# Substitutions in an antibody against a YozE SAM-like domain

A phenylalanine on a helix, with glutamates close by, marks this site on a YozE SAM-like domain-containing protein from Lactobacillaceae. The binder is an antibody Fv. Every structure here is a model, and every effect on binding is predicted from those models rather than measured.

Target: MEFDSVREAMEFLISYNESPRENMKVDGHEPSFEDLQEANREALYSACDLLGMSDLYLHLDEQTA

Starting design: VH: EVQLQQSGAELVKPGASVKLSCKASGYTSTSKWLHWVKQRPGQGLEWIGLIYTEPSIEYYNEKFKTRATLTVDKSSSTAYMQLSSLTSEDSAVYYCAREEYIGDYFTIDVWGTGTTVTVSS VL: QIVLTQSPALMAASPGEKVTITCSVSSSDSNNYVHWYQQKSETSPKPWIYGTSNLFSGVPIRFSGSGSGTSYSLTISSLEAEDAATYYCQQSYGATLTFGGGTKLEIK

The predicted pose of the binder on its target:
């Protein structure tokens, strides 16, 4: 999941989390808790990348340790 | 320039199903929100649902959620809407419409060519 | 449920006249902007105005949009024959799109 701007990522996140679960599907099925977490996580990572904050989720300090 | 080409007219019987296609042509961006919209003859526009193409996340109008299924085939860049249990009230033109982030707004910037579905009794 | 009410449903005007089409939103708790589409007979709708007042590329400058809260309008400063069409306002709430009932504009 990739966005062209931080504002776009934020509007996706707001819309996604305001929509009633009963009117949503993921790959044709009712969303699992993991499905909901994954979409949020991917949008947050895209926003982090656009802000130059990818270290918040890449855990680079663990890789260099 | 992006265009949305839709499948040809359908003539079907009550109780049947139909699967309509919508294919993007021209250069496409990496993520798009694709709406499906119904327009009965001489009537206004009615929202059916939205599919976000990667990952596949679908949102439905409650009126259609038990009969409509939105899908995307990534390899062909083709979106589909399947509508089941057809009645005469489903006779309409069906549009796909791309929503894009433009100037701080999400807005529809491309409408498909439309597919006419006629349900004959 | 958000309802967009357009007025008038049908109107006719002469070339050169100023035309105003209105769009009322049943609740101010939705987005604070509308989009507009132009649809001519037997064709797909066209994007026309986004974010209340921004014209899409190729839209003549005689068109303008305004409004806030629950009241919005589309104005044509000097009507031309090619402007005969049905105009729809639209608003989003979450992922849901809601359309106005349309205003059919005819040339006298």
């Amino acid at each position: 999941m990739e966005f062209d701007s931080v504002r776009e990522a934020m509007e996706f996140l707001i819309s996604y989390n305001e929509s009633p679960r009963e009117n949503m599907k993921v790959d044709g099925h009712e969303p699992s808790f993991e499905d909901l977490q994954e979409a949020n996580r991917e949008a947050l990572y895209s926003a982090c990348d656009l802000l130059g904050m990818s270290d918040l989720y890449l855990h680079l300090d663990e890789q260099t340790a | 320039e992006v265009q949305l080409q839709q499948s040809g007219a359908e003539l079907v019987k009550p109780g049947a199903s139909v699967k309509l296609s919508c294919k993007a042509s021209g250069y496409t961006s990496t993520s798009k929100w694709l709406h499906w919209v119904k327009q009965r003859p001489g009537q206004g526009l009615e929202w059916i649902g939205l599919i976000y193409t990667e990952p596949s996340i679908e949102y439905y109008n409650e009126k259609f959620k038990t009969r409509a299924t939105l899908t995307v085939d990534k390899s062909s860049s083709t979106a589909y809407m399947q509508l089941s249990s057809l009645t005469s009230e489903d006779s309409a033109v069906y549009y796909c419409a791309r929503e894009e982030y433009i100037g701080d707004y999400f807005t529809i910037d491309v409408w498909g060519t439309g597919t006419t579905v006629t349900v004959s009794s | 449920q958000i309802v967009l009410t357009q007025s008038p449903a049908l109107m006719a005007a002469s070339p050169g006249e100023k035309v105003t089409i209105t769009c009322s939103v049943s609740s101010s708790d939705s987005n604070n902007y509308v989009h507009w589409y132009q649809q001519k007979s037997e064709t797909s709708p066209k994007p026309w105005i986004y974010g209340t007042s921004n014209l899409f590329s190729g839209v003549p400058i005689r068109f303008s949009g305004s409004g806030s809260g629950t009241s919005y309008s589309l104005t044509i400063s000097s009507l031309e024959a090619e402007d005969a069409a049905t105009y729809y306002c639209q608003q989003s709430y979450g992922a849901t799109l809601t359309f106005g009932g349309g205003t059919k504009l005819e040339i006298k």

Numbering runs sequentially along each chain. Binder residues carry VH or VL; all others belong to the target.

Initially, VH Trp33 and VH Tyr52 rest on that phenylalanine, Phe12. CDR-H2 and the adjoining framework pair backbones with the target from Asn23 to Asp27, while CDR-H3 meets Arg7, Glu8 and Glu11. Each step is compared with the current lead, the best design so far.

## VH Ile57 to Glu, VL Gly94 to Asn

VH Ile57 packs against Tyr16, and VL Gly94 grazes Ser15. Binding is evaluated for Glu and Asn at these positions, which together are predicted to hurt it severely. No reliable pose emerges, and the pair is dropped. A charge at a hydrophobic contact may be costly, but neither substitution is isolated.

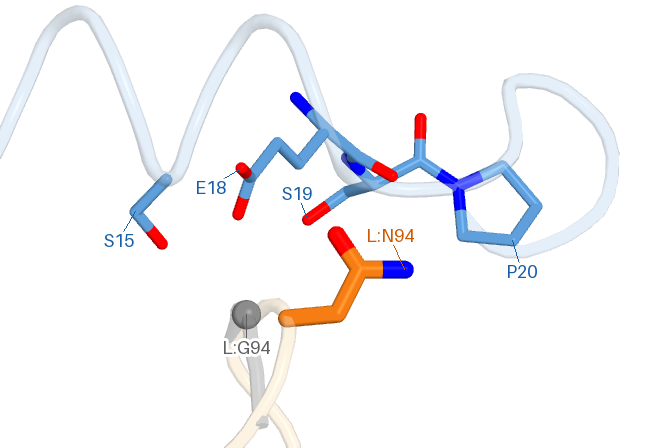
VL Gly94 to Asn, overlaid on the earlier pose near Ser15, Glu18 and Ser19, with the old residue gray, the new orange and the target blue. Dashes in these pictures mark polar contacts in a single prediction; the text goes by what most predictions agree on, which may be fewer bonds.

## VH Ser56 to Val, VH Ile57 to Leu

VH Ser56 lies against Asp27, bonding backbone to backbone, and VH Ile57 touches Tyr16. When introduced into this binder, Val and Leu have essentially no predicted effect on binding. The backbone bond survives, and Leu touches Tyr16 and Val26, plausibly doing the same hydrophobic job as Ile. The lead is unchanged.

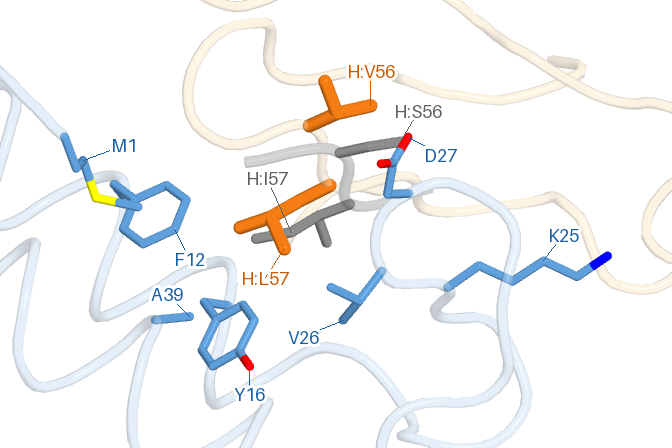
VH Ser56 to Val and VH Ile57 to Leu, with Tyr16, Val26 and Asp27.

## VH Pro55 to Arg, VH Tyr59 to Leu, VH Glu100 to Asn, VL Gly94 to Ser

VH Pro55 touches Met1, VH Tyr59 covers Ser19 and Met24, VH Glu100 has no lasting contact, and VL Gly94 skims Ser15. With all four replaced, the predicted hold on the target is tighter, and this becomes the current lead.

VH Arg55 adds salt bridges to Glu38 and Glu42, and VL Ser94 hydrogen-bonds to Glu18. VH Leu59 keeps the old contacts, while VH Asn100 still makes none. Nearby, VH Ile57 reaches Phe12 and VH Tyr101 bonds to Glu11. Better complementarity to an acidic surface may help, but no single substitution can claim the gain.

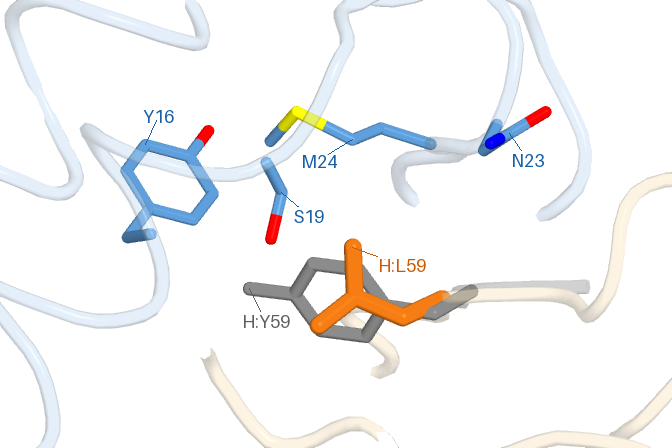
VH Tyr59 to Leu, with Tyr16, Ser19 and Met24.

## VH Glu58 to Asp, VL Ser94 to Thr

VH Glu58 pairs backbones with Lys25 and hydrogen-bonds to the Gly28 backbone; VL Ser94 bonds to Glu18. Evaluated together, Asp and Thr hurt predicted binding badly and are discarded. Asp retains Lys25 but loses Gly28, probably for lack of reach. Thr trades the Glu18 bond for packing and a backbone bond with Ser19. Either loss could matter.

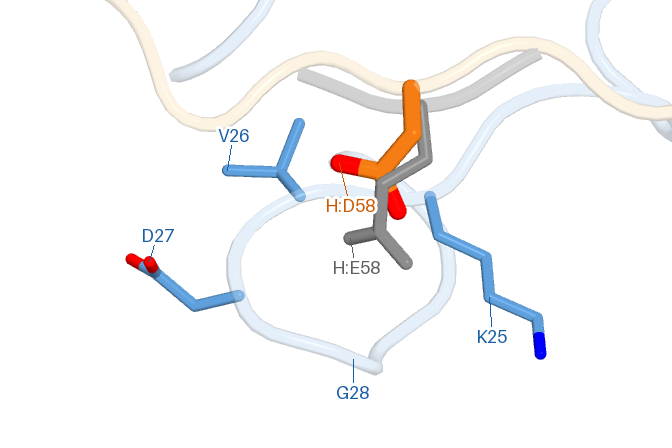
VH Glu58 to Asp, with Lys25, Asp27 and Gly28.

## VH Arg55 to Leu

VH Arg55 touches Met1 and forms salt bridges with Glu38 and Glu42. Introducing Leu leaves predicted binding about the same. It packs against Met1, Phe12 and Ala39, so hydrophobic contact may make up for the lost charge pairs. Arg stays.

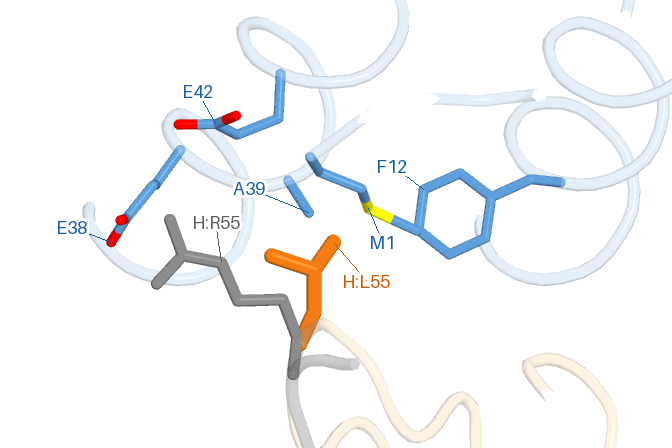
VH Arg55 to Leu, with Met1, Phe12, Glu38, Ala39 and Glu42.

## VH Lys32 to Glu, VH Ile57 to Val, VH Leu59 to Phe, VH Asp104 to Tyr

VH Lys32 bonds to the Glu2 backbone and pairs with Asp4. VH Ile57 touches Phe12 and Tyr16, VH Leu59 touches Ser19 and Met24, and VH Asp104 brushes Arg7. The effect of all four changes is a far looser predicted hold, so none is kept.

VH Glu32 loses both contacts. Val keeps its neighbors, Phe adds Tyr16, and Tyr makes a backbone hydrogen bond with Arg7. Charge reversal beside Asp4 is a plausible cause, though not separable here.

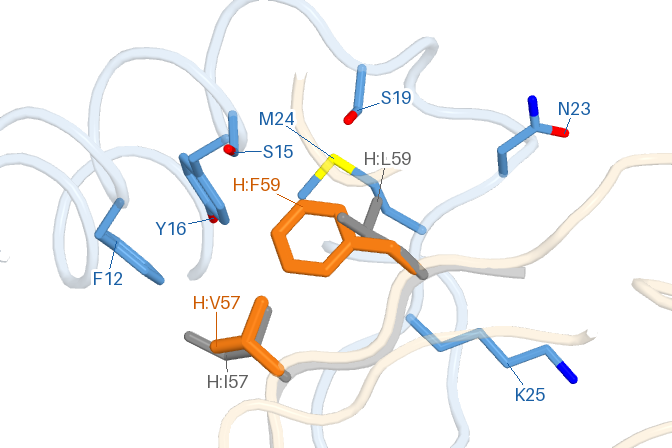
VH Ile57 to Val and VH Leu59 to Phe, with Phe12, Tyr16, Ser19 and Met24.

## VH Lys32 to Ala

This step changes only VH Lys32, the partner of Glu2 and Asp4. Binding is evaluated for Ala, which is predicted to hurt it. Ala makes no stable contact, suggesting that this acidic patch favors a long, positive side chain. Lys is retained.

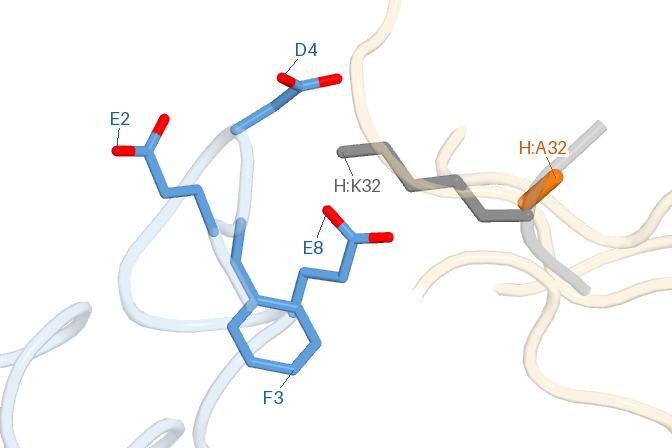
VH Lys32 to Ala, with Glu2, Asp4 and Glu8.

## VL Ala95 to His

VL Ala95 sits lightly against Ser15. In this binder, His impairs predicted binding and is set aside. It only grazes Glu11 and Ser15, while VH Tyr52 loses Phe3, VH Ile57 loses Phe12, and VH Tyr101 bonds to Arg7 instead of Glu11. The larger ring may nudge the interface out of position.

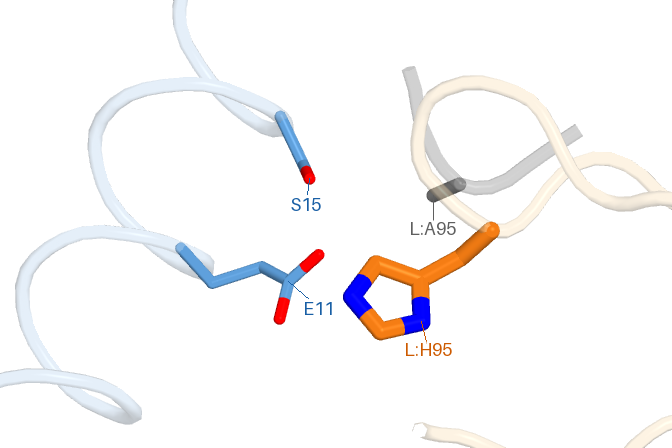
VL Ala95 to His, with Glu11 and Ser15.

## VL Ser94 to Asp

VL Ser94 hydrogen-bonds to Glu18. With Asp there, the modelled hold is looser. A carboxylate now sits near another carboxylate, so repulsion probably replaces a favorable bond. Ser remains.

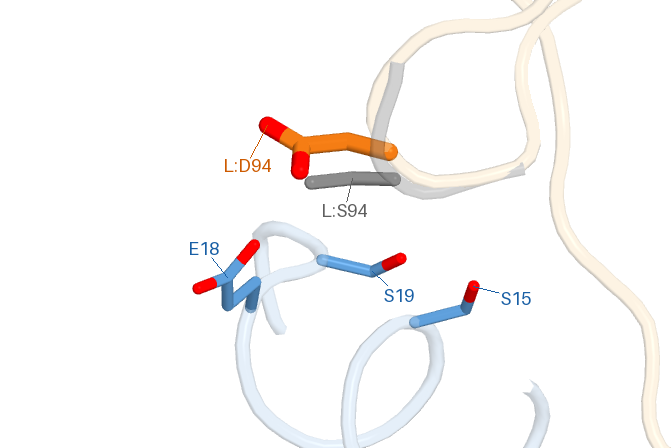
VL Ser94 to Asp, with Ser15, Glu18 and Ser19.

## VH Ile57 to Val

VH Ile57 spans Phe12 and Tyr16. Evaluated alone, Val hurts predicted binding and is rejected. Here it touches only Tyr16. Since it also reached Phe12 in the earlier combination, the likely problem is poorer filling of the space by a side chain one carbon smaller.

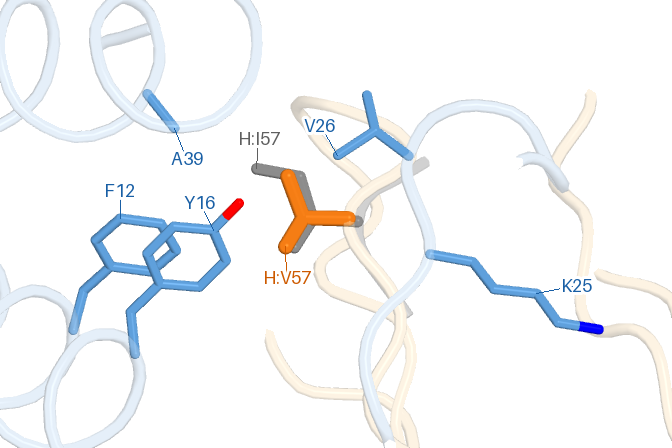
VH Ile57 to Val, with Phe12, Tyr16 and Val26.

## VH Tyr101 to Asn

VH Tyr101 lies on Arg7 and Glu8 and bonds to Glu11. Introducing Asn impairs computed binding, so Tyr stays. Asn makes hydrogen bonds to Ser5 and Glu8, but these apparently cannot replace broad packing along the helix.

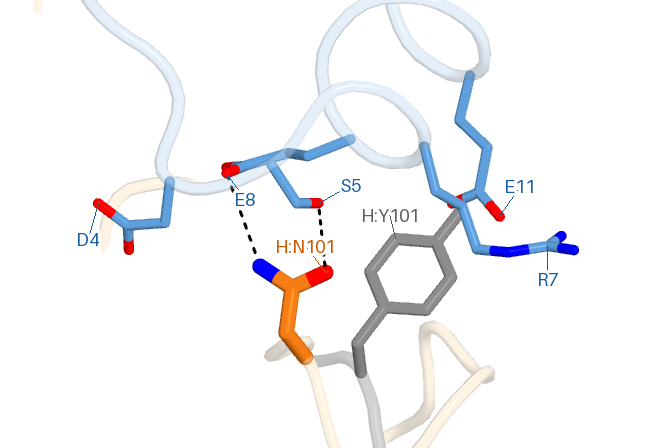
VH Tyr101 to Asn, with Ser5, Arg7, Glu8 and Glu11.

## VH Tyr52 to Glu, VH Phe106 to Asp

VH Tyr52 nestles among Met1, Phe3 and Phe12, and VH Phe106 rests on Glu11. With both made acidic, the predicted hold is far looser, and the pair is abandoned. The model finds no dependable pose. Lost aromatic packing and added negative charge against an acidic target could both contribute.

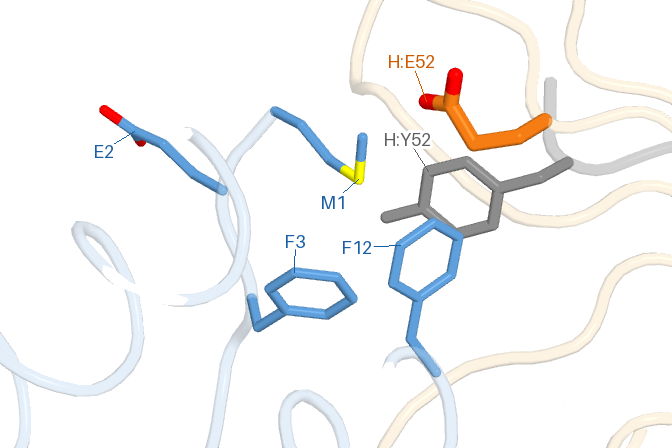
VH Tyr52 to Glu, with Met1, Phe3 and Phe12.

## VH Tyr101 to Phe, VH Asp109 to Leu

VH Tyr101 packs against Arg7 and Glu8 and bonds to Glu11; VH Asp109 has no persistent target contact. Binding is evaluated for Phe and Leu together, which are predicted to help it, giving a new lead.

Phe packs against all three residues, so the hydroxyl seems dispensable. Leu remains out of contact, though removing a negative charge could act indirectly. The contacts do not reveal which substitution is responsible.

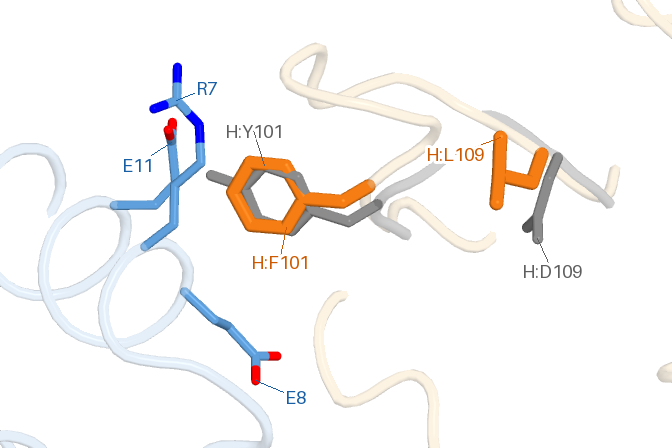
VH Tyr101 to Phe and VH Asp109 to Leu, with Arg7, Glu8 and Glu11.

## VH Glu58 to Leu, VL Ser94 to Ile

VH Glu58 engages Lys25 and the backbones of Asp27 and Gly28, while VL Ser94 bonds to Glu18. Introduced together, Leu and Ile impair predicted binding and are not kept. Packing on Lys25 and Glu18 persists, as does backbone pairing with Lys25. The other hydrogen bonds vanish, however, and VH Ser56 loses Asp27. Polar side chains probably matter at one or both positions.

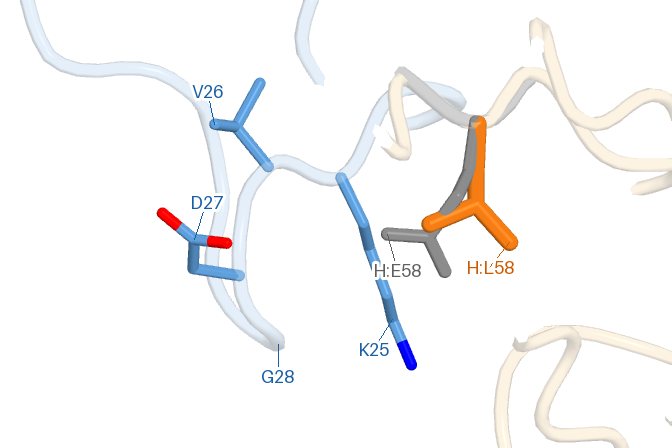
VH Glu58 to Leu, with Lys25, Asp27 and Gly28.

## VH Arg55 to Pro

VH Arg55, touching Met1 and paired with Glu38 and Glu42, reverts to the starting residue. The predicted hold is neither tighter nor looser. Pro packs against Phe3, Phe12 and Ala39. Arg stays, but its salt bridges again appear replaceable.

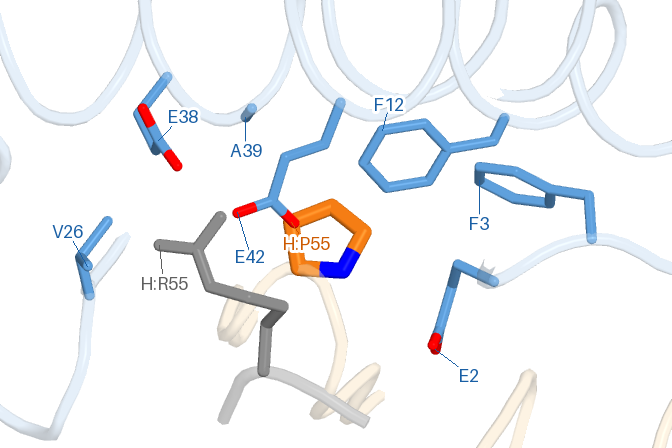
VH Arg55 to Pro, with Phe3, Phe12, Glu38, Ala39 and Glu42.

## VH Phe101 to Met

VH Phe101 covers Arg7, Glu8 and Glu11. On evaluation, Met neither helps nor hurts predicted binding, and Phe is kept. Met still packs against Arg7 and Glu8, suggesting that nonpolar bulk matters more than an aromatic ring.

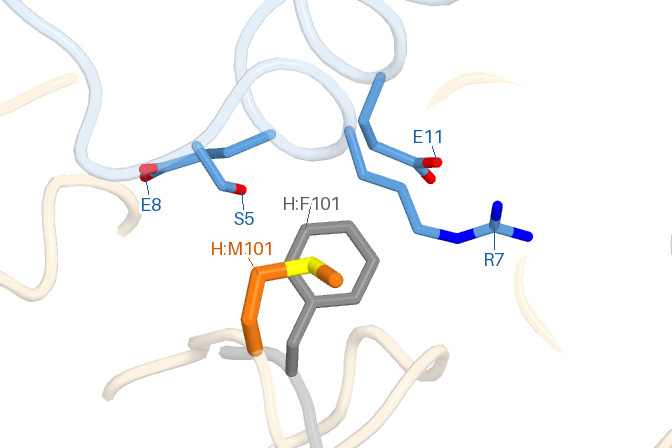
VH Phe101 to Met, with Arg7, Glu8 and Glu11.

## VH Ser56 to Ala

VH Ser56 touches Asp27 and shares a backbone hydrogen bond with it. Introducing Ala has essentially no effect on modelled binding. Both contacts persist, as with Val, so the main chain probably does the work. The lead keeps Ser.

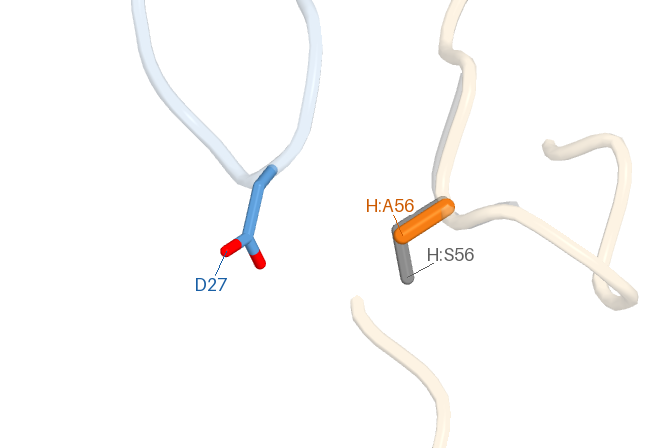
VH Ser56 to Ala, with Asp27.

## VH Leu59 to Tyr

VH Leu59 packs against Ser19 and Met24. With the original Tyr restored, the predicted hold is tighter, and this becomes the current lead. The ring keeps both contacts and adds Tyr16, probably covering the surface more fully. Leu may thus have been a passenger in the earlier gain. Phe also reached Tyr16, but its accompanying substitutions obscure its effect.

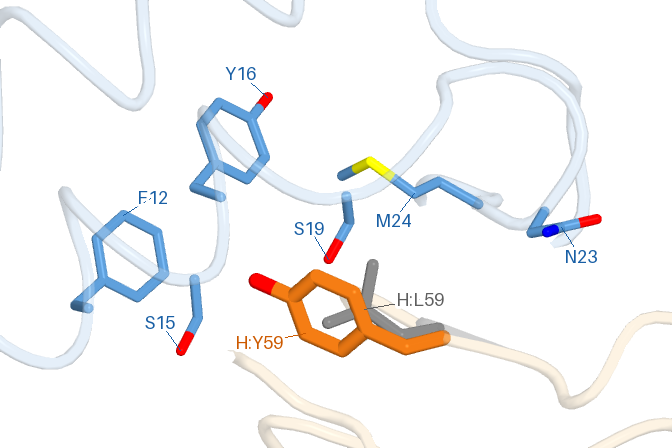
VH Leu59 to Tyr, with Tyr16, Ser19 and Met24.

## What the target favors

The best design differs from the start by VH Pro55 to Arg, VH Glu100 to Asn, VH Tyr101 to Phe, VH Asp109 to Leu and VL Gly94 to Ser. It is predicted to bind far better, with a confidently modelled interface.

Final design: VH: EVQLQQSGAELVKPGASVKLSCKASGYTSTSKWLHWVKQRPGQGLEWIGLIYTERSIEYYNEKFKTRATLTVDKSSSTAYMQLSSLTSEDSAVYYCARENFIGDYFTILVWGTGTTVTVSS VL: QIVLTQSPALMAASPGEKVTITCSVSSSDSNNYVHWYQQKSETSPKPWIYGTSNLFSGVPIRFSGSGSGTSYSLTISSLEAEDAATYYCQQSYSATLTFGGGTKLEIK

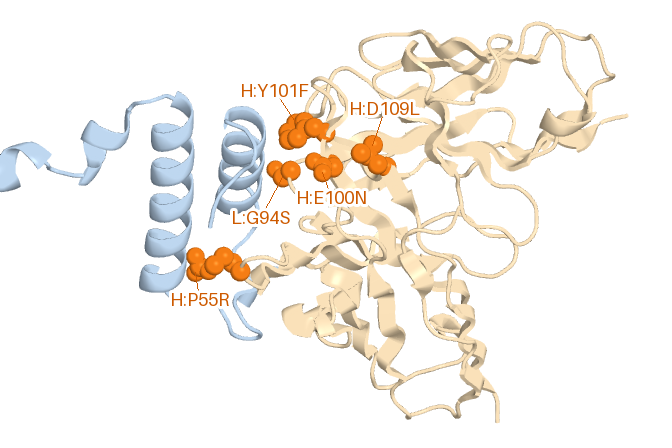
The final complex, with the target pale blue, the binder pale orange and side chains that differ from the start as orange spheres.

The predictions favor a hydrophobic center around Phe12 and Tyr16, supplied by VH Trp33, VH Tyr52, Ile or perhaps Leu at VH 57, and Tyr at VH 59. Along the helix, they favor a bulky residue such as Phe or Met at VH 101, with VH Phe106 on Glu11. VH Trp33 is never varied, and VH Tyr52 and VH Phe106 change only together, so their individual importance is inferred.

Around this center, the models favor a positive VH Lys32 near Asp4 and a small hydrogen-bond donor, VL Ser94, near Glu18. They preserve backbone pairing from Asn23 to Asp27, with VH Glu58 reaching Gly28, although that side chain is never tested alone. VH 55 and VH 56 tolerate several residues.

The predictions argue against new acidic groups facing the target's carboxylates or hydrophobic center, smaller side chains at VH 57, a short polar one at VH 101, and extra bulk at VL 95.